The starting design is an antibody Fv directed against metazoan 40S ribosomal protein S12.

Target: MAEEGIAAGGVMDVNTALQEVLKTALIHDGLARGIREAAKALDKRQAHLCVLASNCDEPMYVKLVEALCAEHQINVDDNKKLGEWVGLCKIDREGKPRKVVGCSCVVVKDYGKESQAKDVIEEYFKCKK

Starting design: VH: QVQLQESGAELVRPGASVKLSCKASGYTFTIHYMNWVKQRPGQGLEWIGNIIPSLGETNYNQKFKDKATLTVDKSSNTAYIQLSSPTSEDSAVYYCTRLGNGIYYWGQGTTLTVSA VL: DIQLTQSPALMSASPGEKVTMTCSASSSVDEMYWYQQKPRSSPKPWIYLTSKLVSGVPARFSGSGSGTSYSLTISSMEAEDAATYYCQQDYQLPDTFGGGTKLELK

The two are predicted to dock like this:
């Protein structure tokens, strides 16, 4: 009955949870960003979550990560947004021009800490099967 | 069983370009980085660079960027290292290595001798 | 580049002695790899992901460490353990190796 409650009452959506998970993992040095780091993490069996950009201009990147990833994948629709979420496309707070670097894939090696966002992601995979 | 079979020993004169090979089996060649490592007595082990066969994308140690060229032939599951303008400093054993399941698998090594 | 410094460069141990060698990184890395090499042989994977033993490596070997400081330990030296040991990091390009620790039987 509390699932439609109030203040804590909205269920955090998967996209918001994903952004929070990626930020937390980044702070704890728990991300592998881009194809080389992602492939290495997967080859070491350190991957807990794979995040793929569906608008990648090089579909072989996506097929490579898909072939390597054993369990949990989430797709996002924009490699530039993924890059921003994982710190490759951040704006300089001092107003300097930023270089936007798109990111085709990210692997979470270490979530860092427990969080509601992590729980939402884990429930997403249980429901998806 | 992962196996990396390297080409046989080479003896070359200075300046004669040379290409060493590493034939891979026992895994999906196209989706794993292949690395190359140089070993000289007294110099220890040096990472030269790597290549991902599906994309042809390479990363080079800056020290070797003008010396080594890494390529692959996906149809034969073979990786190559080409050394330009060899000198006696290039005399070494060259290894191919590949990361899988947390372990680097190594070829047997190819001895290159550049005779002055 | 992350430099790996192995200490000592040369050491001796009698059968049964505990042996410990270190690998120090110039900046923090996530994992360390160790290789055993005997004369006229290729390096052999020995310890991977800091502390995991490659299949066939005797249980007397162990690895540990984090950050900038890593070690390989032999709980009780045996004659067959005489070799040169190298550490490796693959956290940051270029991958780098330590200069080696030569372990001799006394």
């Amino acid at each position: 009955m509390a699932e439609e409650g109030i203040a804590a009452g909205g269920v955090m959506d998967v996209n918001t949870a994903l952004q929070e998970v990626l930020k937390t993992a980044l702070i704890h040095d728990g991300l592998a960003r881009g194809i080389r780091e992602a492939a290495k993490a997967l080859d070491k069996r350190q991957a807990h979550l794979c995040v793929l950009a569906s608008n990648c201009d090089e579909p072989m990147y996506v097929k490579l990560v898909e072939a390597l990833c054993a369990e949990h994948q989430i797709n996002v629709d924009d490699n530039k947004k993924l890059g921003e979420w994982v710190g490759l496309c951040k704006i300089d707070r001092e107003g300097k021009p930023r270089k936007v670097v798109g990111c085709s894939c990210v692997v979470v090696k270490d979530y860092g800490k427990e969080s509601q966002a992590k729980d939402v992601i884990e429930e997403y995979f249980k429901c998806k099967k | 069983q992962v196996q990396l079979q390297e080409s046989g020993a080479e003896l070359v004169r200075p300046g004669a370009s040379v290409k060493l090979s590493c034939k891979a089996s026992g895994y999906t060649f196209t989706i794993h980085y292949m690395n190359w490592v140089k070993q000289r007595p007294g110099q220890g082990l040096e990472w030269i660079g790597n290549i991902i066969p599906s994309l042809g994308e390479t990363n080079y140690n800056q020290k070797f960027k003008d010396k080594a060229t890494l390529t692959v032939d996906k149809s034969s599951n073979t990786a190559y290292i080409q050394l330009s303008s060899p000198t006696s400093e290039d005399s070494a054993v060259y290894y191919c290595t590949r990361l899988g399941n947390g372990i680097y698998y190594w070829g047997q090594g190819t001895t290159l001798t550049v005779s002055a | 580049d992350i430099q790996l410094t192995q200490s000592p460069a040369l050491m001796s141990a009698s059968p049964g002695e505990k042996v410990t060698m270190t690998c120090s990184a110039s900046s923090s890395v996530d994992e360390m790899y160790w290789y055993q090499q005997k004369p006229r042989s290729s390096p052999k994977p020995w310890i991977y992901l800091t502390s995991k033993l490659v299949s066939g490596v005797p249980a007397r070997f162990s690895g540990s460490g984090s950050g900038t400081s890593y070690s390989l330990t032999i709980s009780s030296m045996e004659a067959e353990d005489a070799a040169t040991y190298y550490c490796q990091q693959d956290y940051q390009l270029p991958d780098t190796f330590g200069g080696g620790t030569k372990l001799e039987l006394k």

All structures and outcomes here are computed predictions, with no affinity measurements behind them. H: and L: mark the binder's heavy and light chains, and residues without a prefix are the target's. Numbering runs sequentially along each chain rather than following an antibody scheme.

The Fv sits across two helical stretches and their neighboring loops. On the hydrophobic side, H:I31 and H:I52 rest against L64, while H:L55 covers M60 and Y61. H:Y33 lies on R36 and A39, and L:L93 also meets R36. On the charged side, H:L99 spans K40, D43 and K44, and L:D90 forms a salt bridge with K44. D43 hydrogen-bonds to H:H32 and, backbone to backbone, to H:N101 and H:G102. This design is the first baseline, and each variant is built on and compared with the baseline of the moment.

## Variant 1

H:Y33→M + H:L99→A ranks far lower, and no reliable pose emerges. The tyrosine covers R36 and A39 in the baseline, and the leucine covers K40, D43 and K44. Giving up the ring and most of the leucine probably leaves this stretch poorly filled, though the two effects cannot be separated.

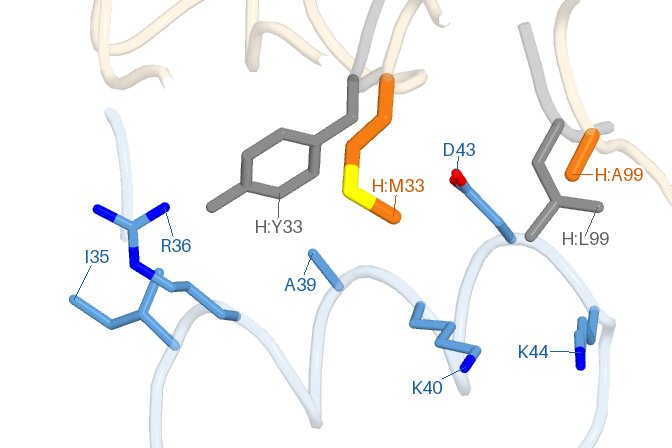
H:Y33→M + H:L99→A near R36, A39, K40, D43 and K44, with old side chains gray, new ones orange and target residues blue. Dashes in these pictures mark polar contacts in a single prediction; only those that persist from model to model count as bonds in the text.

## Variant 2

H:I52→V + H:S54→N is strongly disfavored by the calculation, which cannot place it with confidence. Valine may fall short of the isoleucine's contact with L64. Asparagine brings a larger polar group to where serine only grazes the nonpolar M60 and L64.

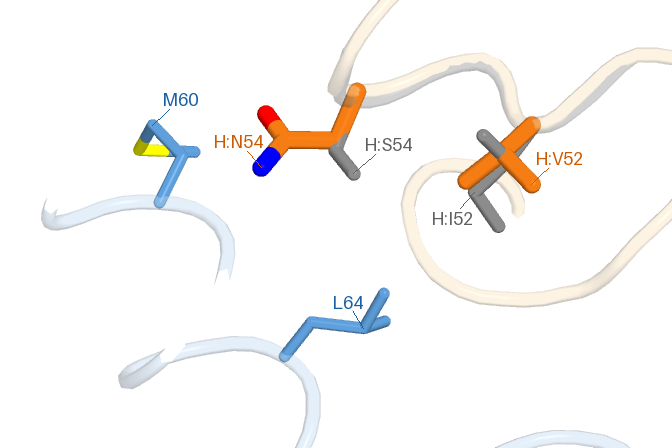
H:I52→V + H:S54→N beside M60 and L64, laid onto the baseline pose.

## Variant 3

With H:I31→Y + H:N101→V, the design is predicted to bind far worse, and its placement is uncertain. Tyrosine may be too bulky for the isoleucine's spot against L64, and a valine side chain cannot hydrogen-bond to R45 as asparagine can.

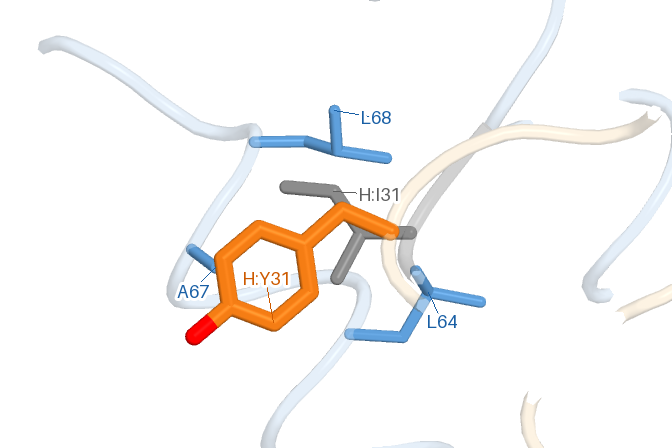
H:I31→Y near L64, A67 and L68, overlaid on the baseline pose.

## Variant 4

H:L55→T + L:D90→N ranks much worse, with no dependable pose to inspect. Threonine offers M60 and Y61 less nonpolar surface than leucine. In CDR-L3, the aspartate lies against K40 and pairs with K44, so a neutral amide would forfeit that salt bridge. Either loss could be responsible.

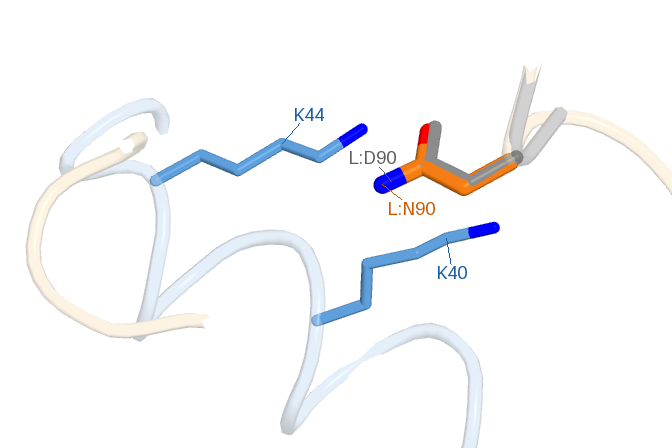
L:D90→N beside K40 and K44, overlaid on the baseline pose.

## Variant 5

H:S54→M improves the modelled interface and becomes the baseline. Serine scarcely reaches M60 and L64, whereas methionine nestles against both and against K63. As the only replacement it earns the credit, probably because a long, flexible, nonpolar side chain fills unused space along this helix.

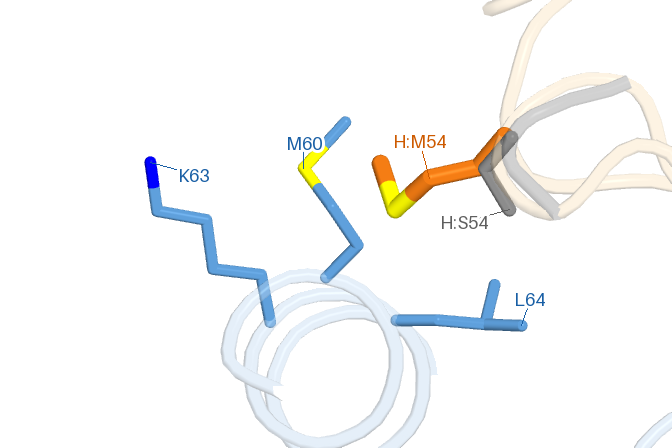
H:S54→M with M60, K63 and L64.

## Variant 6

L:E31→D leaves the ranking about level and is not carried forward. The shorter acid loses glutamate's hydrogen bond to Q46 and only brushes that residue, which suggests the bond contributes little.

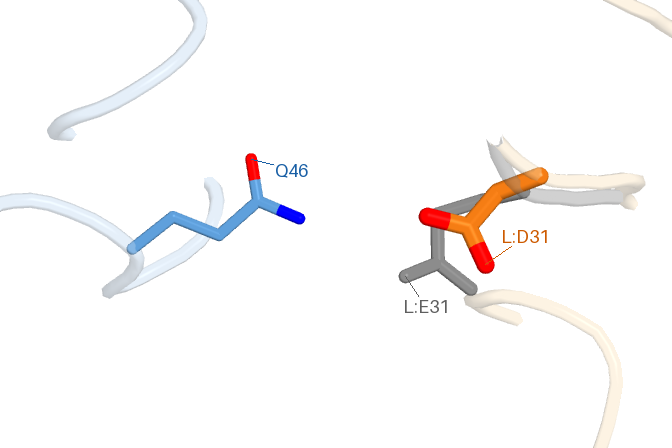
L:E31→D beside Q46.

## Variant 7

H:Y33→A + H:L55→R ranks far below the baseline and yields no trustworthy pose. Alanine removes the ring that covers R36 and A39. Arginine puts a charge where leucine now contacts M60, Y61 and L64, plausibly a poor match for so hydrophobic a surface.

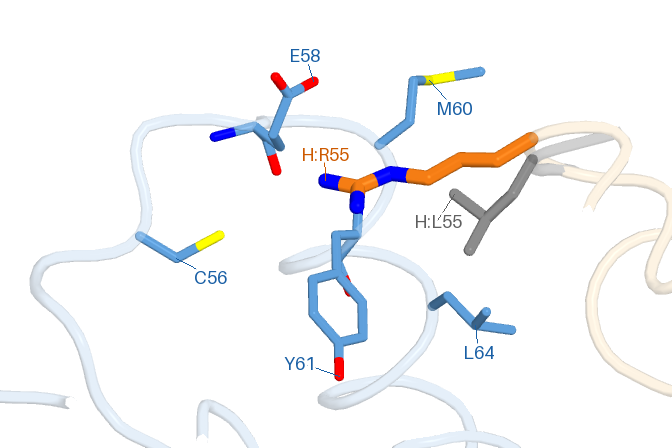
H:L55→R near E58, M60, Y61 and L64, laid onto the baseline pose.

## Variant 8

For H:I52→P + H:L55→F, predicted binding is much worse and the pose is unresolved. Both original residues touch L64, and the leucine also meets M60 and Y61. Proline may distort CDR-H2, while phenylalanine, although hydrophobic, may not fit the leucine's space.

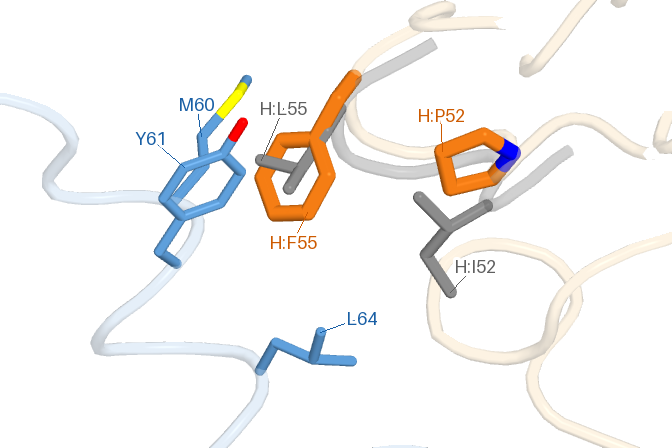
H:I52→P + H:L55→F with M60, Y61 and L64.

## Variant 9

H:I31→L + H:E57→Y is favored by the calculation, and both replacements join the baseline. Leucine keeps the isoleucine's contacts with L64 and A67. Where glutamate hardly meets I35, tyrosine lies against I35 and Y61 and hydrogen-bonds to E58, and H:L55 now reaches I35 too. Exchanging an acid near E58 for a ring with a hydrogen-bond donor is the likelier source of the gain, but neither replacement is tested alone.

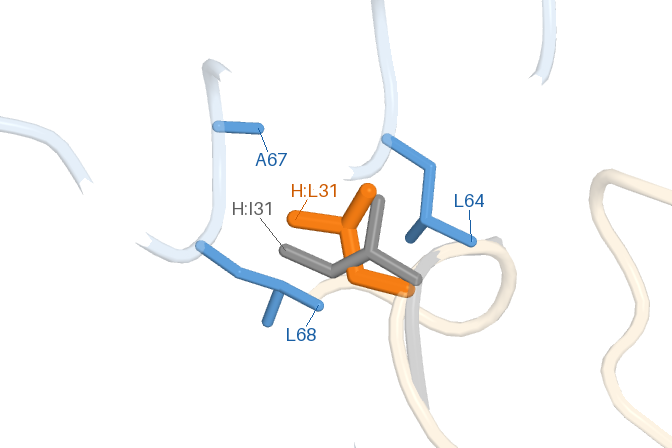
H:I31→L with L64, A67 and L68.

## Variant 10

H:N59→Y + H:L99→Y ranks far worse, and the model settles on no convincing pose. The asparagine only skims R36, but the leucine already sits against K40, D43 and K44, where a larger ring may crowd the surrounding polar bonds.

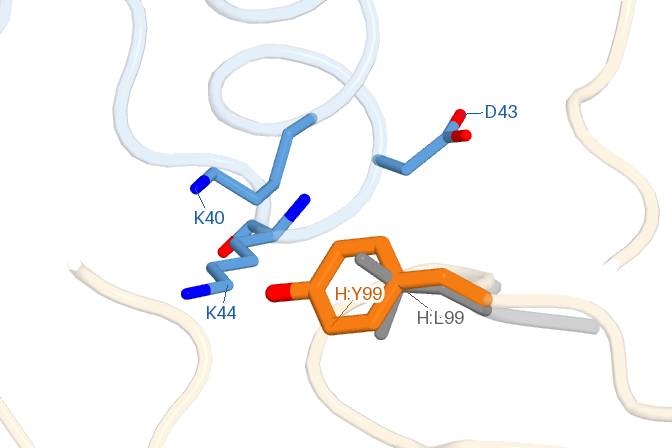
H:L99→Y near K40, D43 and K44, overlaid on the baseline pose.

## Variant 11

The pair H:N101→T + L:Y33→L makes the modelled interface deteriorate. Threonine keeps the backbone bond to D43 but touches R45 without hydrogen-bonding to it. Leucine gives up the tyrosine's hydrogen bond and nearly all its contact with K44. Packing is also lost between H:H32 and D43, H:Y57 and I35, and L:L49 and K44. A new salt bridge from L:E31 to K44 apparently does not compensate.

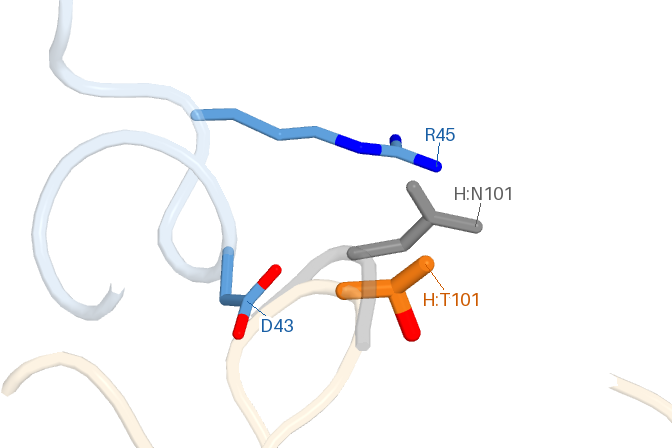
H:N101→T beside D43 and R45.

## Variant 12

H:L55→Y + H:Y57→N is heavily disfavored by the calculation. The new H:Y55 still covers M60 and Y61 and hydrogen-bonds to their backbone, but it lacks the leucine's contacts with I35 and L64. H:N57 makes no lasting contact, abandoning I35, Y61 and E58. The added hydrogen bonds seem a poor trade for this lost coverage.

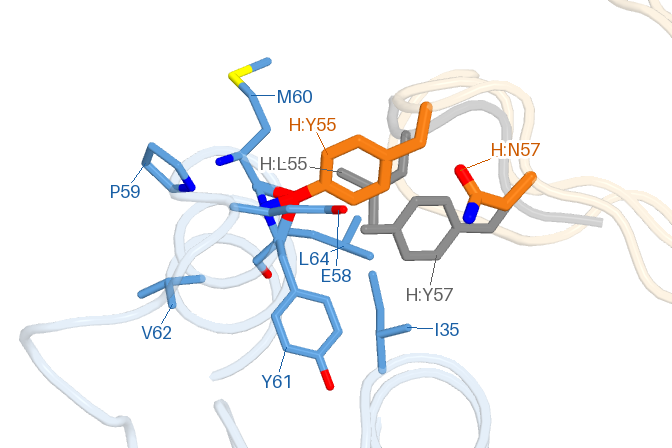
H:L55→Y + H:Y57→N with I35, E58, M60, Y61 and L64.

## Variant 13

H:G100→A + H:N101→D is predicted to bind better and becomes the baseline. Alanine, like glycine, only grazes D43. Aspartate retains the backbone bond to D43 and now lies against R45, with a salt bridge in place of the hydrogen bond. H:R98 also gains a salt bridge to D43, while L:L49 loses its packing against K44. Better charge pairing is the probable cause, although alanine may help shape CDR-H3.

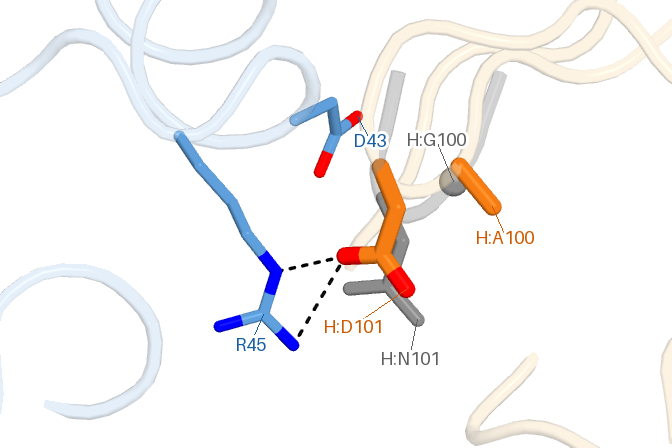
H:G100→A + H:N101→D with D43 and R45.

## Variant 14

H:Y33→F + H:A100→Q ranks lower. Phenylalanine still covers R36 and A39, and glutamine stays at the fringe of D43, so the local contacts do not explain the result. Farther away, H:Y57 loses its hydrogen bond to E58 and L:D30 gains a salt bridge to K109.

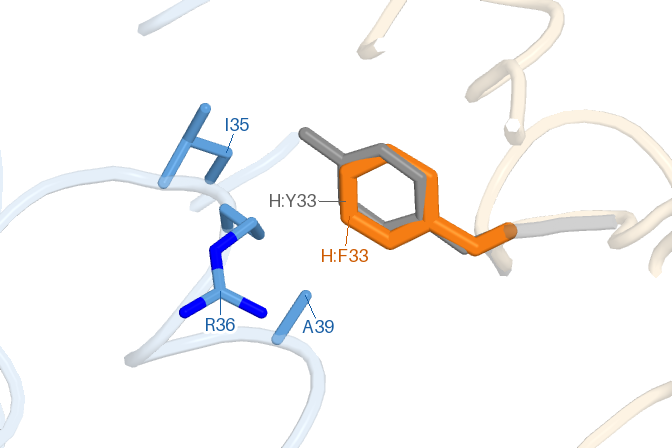
H:Y33→F with I35, R36 and A39.

## Variant 15

With H:I52→L + L:E31→D, the modelled interface deteriorates. Leucine still meets L64, and either acid only brushes Q46. Elsewhere in CDR-H2, however, H:M54 loses K63, H:L55 loses L64 and H:Y57 loses its bond to E58, although H:L31 in CDR-H1 gains L68. Since L:E31→D alone is neutral on an earlier baseline, the altered branching at H:52 is the likelier cause.

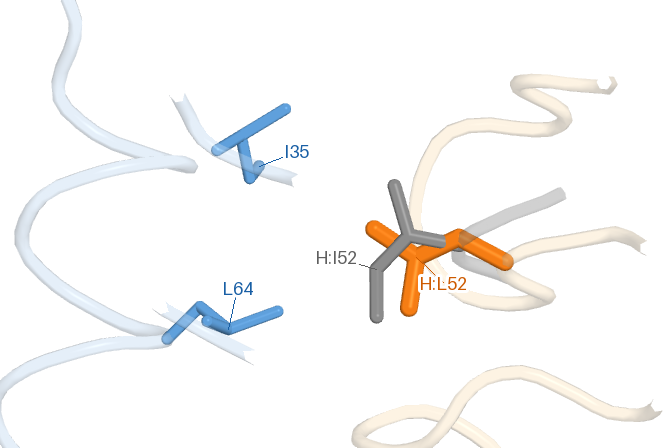
H:I52→L near I35 and L64.

## Variant 16

H:H32→N + H:L99→E ranks much lower and cannot be placed reliably. The histidine lies against D43 and hydrogen-bonds to it, which asparagine may not reproduce. Glutamate might seem suited to K40 and K44, but it sacrifices the leucine's nonpolar surface and could repel D43.

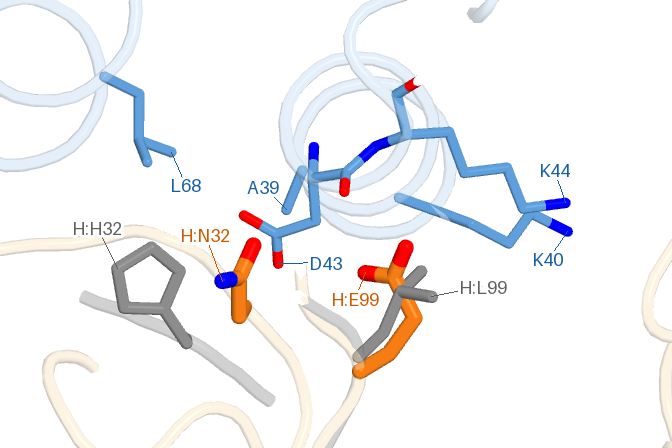
H:H32→N + H:L99→E near K40, D43 and K44, laid onto the baseline pose.

## Variant 17

H:N59→L + H:D101→N is predicted to bind far worse. H:N59 rests against R36 in this baseline, and leucine largely loses that contact. Restoring H:N101 keeps the D43 backbone bond but reduces the R45 salt bridge to a hydrogen bond. The bridge from H:R98 to D43 also disappears, as does the contact of H:M54 with K63. This supports a role for the charge at H:101 without isolating it.

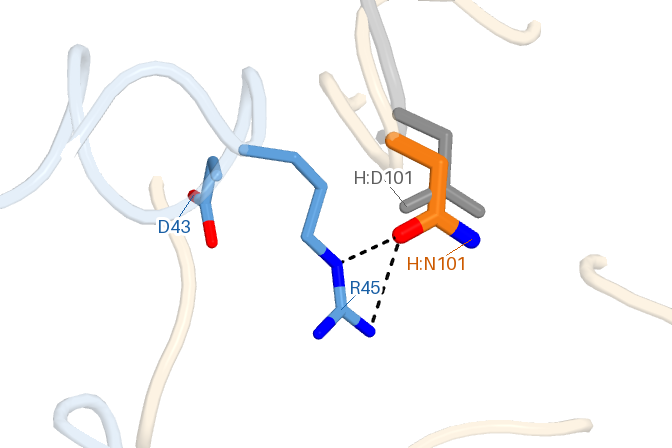
H:D101→N beside D43 and R45.

## The resulting design

The best design is variant 13, which carries H:I31→L + H:S54→M + H:E57→Y + H:G100→A + H:N101→D and an unchanged light chain. It ranks far higher than the start, and its interface is predicted with moderate confidence.

Final design: VH: QVQLQESGAELVRPGASVKLSCKASGYTFTLHYMNWVKQRPGQGLEWIGNIIPMLGYTNYNQKFKDKATLTVDKSSNTAYIQLSSPTSEDSAVYYCTRLADGIYYWGQGTTLTVSA VL: DIQLTQSPALMSASPGEKVTMTCSASSSVDEMYWYQQKPRSSPKPWIYLTSKLVSGVPARFSGSGSGTSYSLTISSMEAEDAATYYCQQDYQLPDTFGGGTKLELK

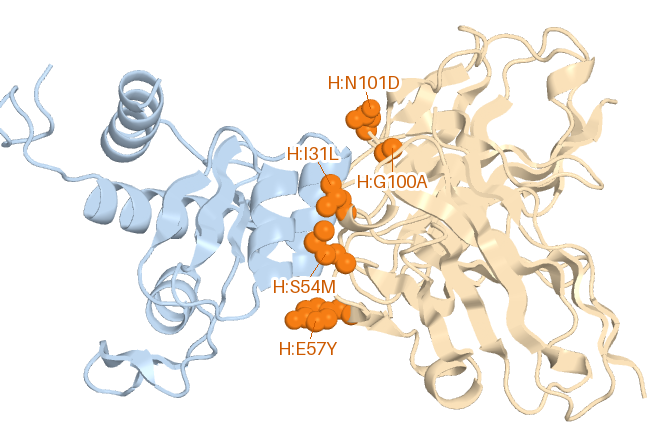
The whole final complex, with the target pale blue, the binder pale orange and the side chains that differ from the start as orange spheres.

On the surface formed by I35, M60, Y61, L64 and A67, the predictions favor closely fitted nonpolar side chains: aliphatic H:L31, H:I52 and H:L55, flexible H:M54, and aromatic H:Y57, which also hydrogen-bonds to E58. Only the methionine's benefit is shown in isolation.

Along the stretch from R36 to R45, they favor H:Y33 and H:L99 for packing, surrounded by complementary charges: H:R98 for D43, L:D90 for K44 and H:D101 for R45. Hydrogen bonds from H:H32 and the CDR-H3 backbone to D43, and from L:Y33 to K44, complete the arrangement, while the bond to Q46 appears dispensable.

The calculation disfavors variants that reshape H:I52, put polar or aromatic residues at H:55, replace H:Y33 or H:L99, or neutralize L:D90 or H:D101. Each of these warnings comes from paired replacements, so it marks a position to treat cautiously rather than proving any single residue essential.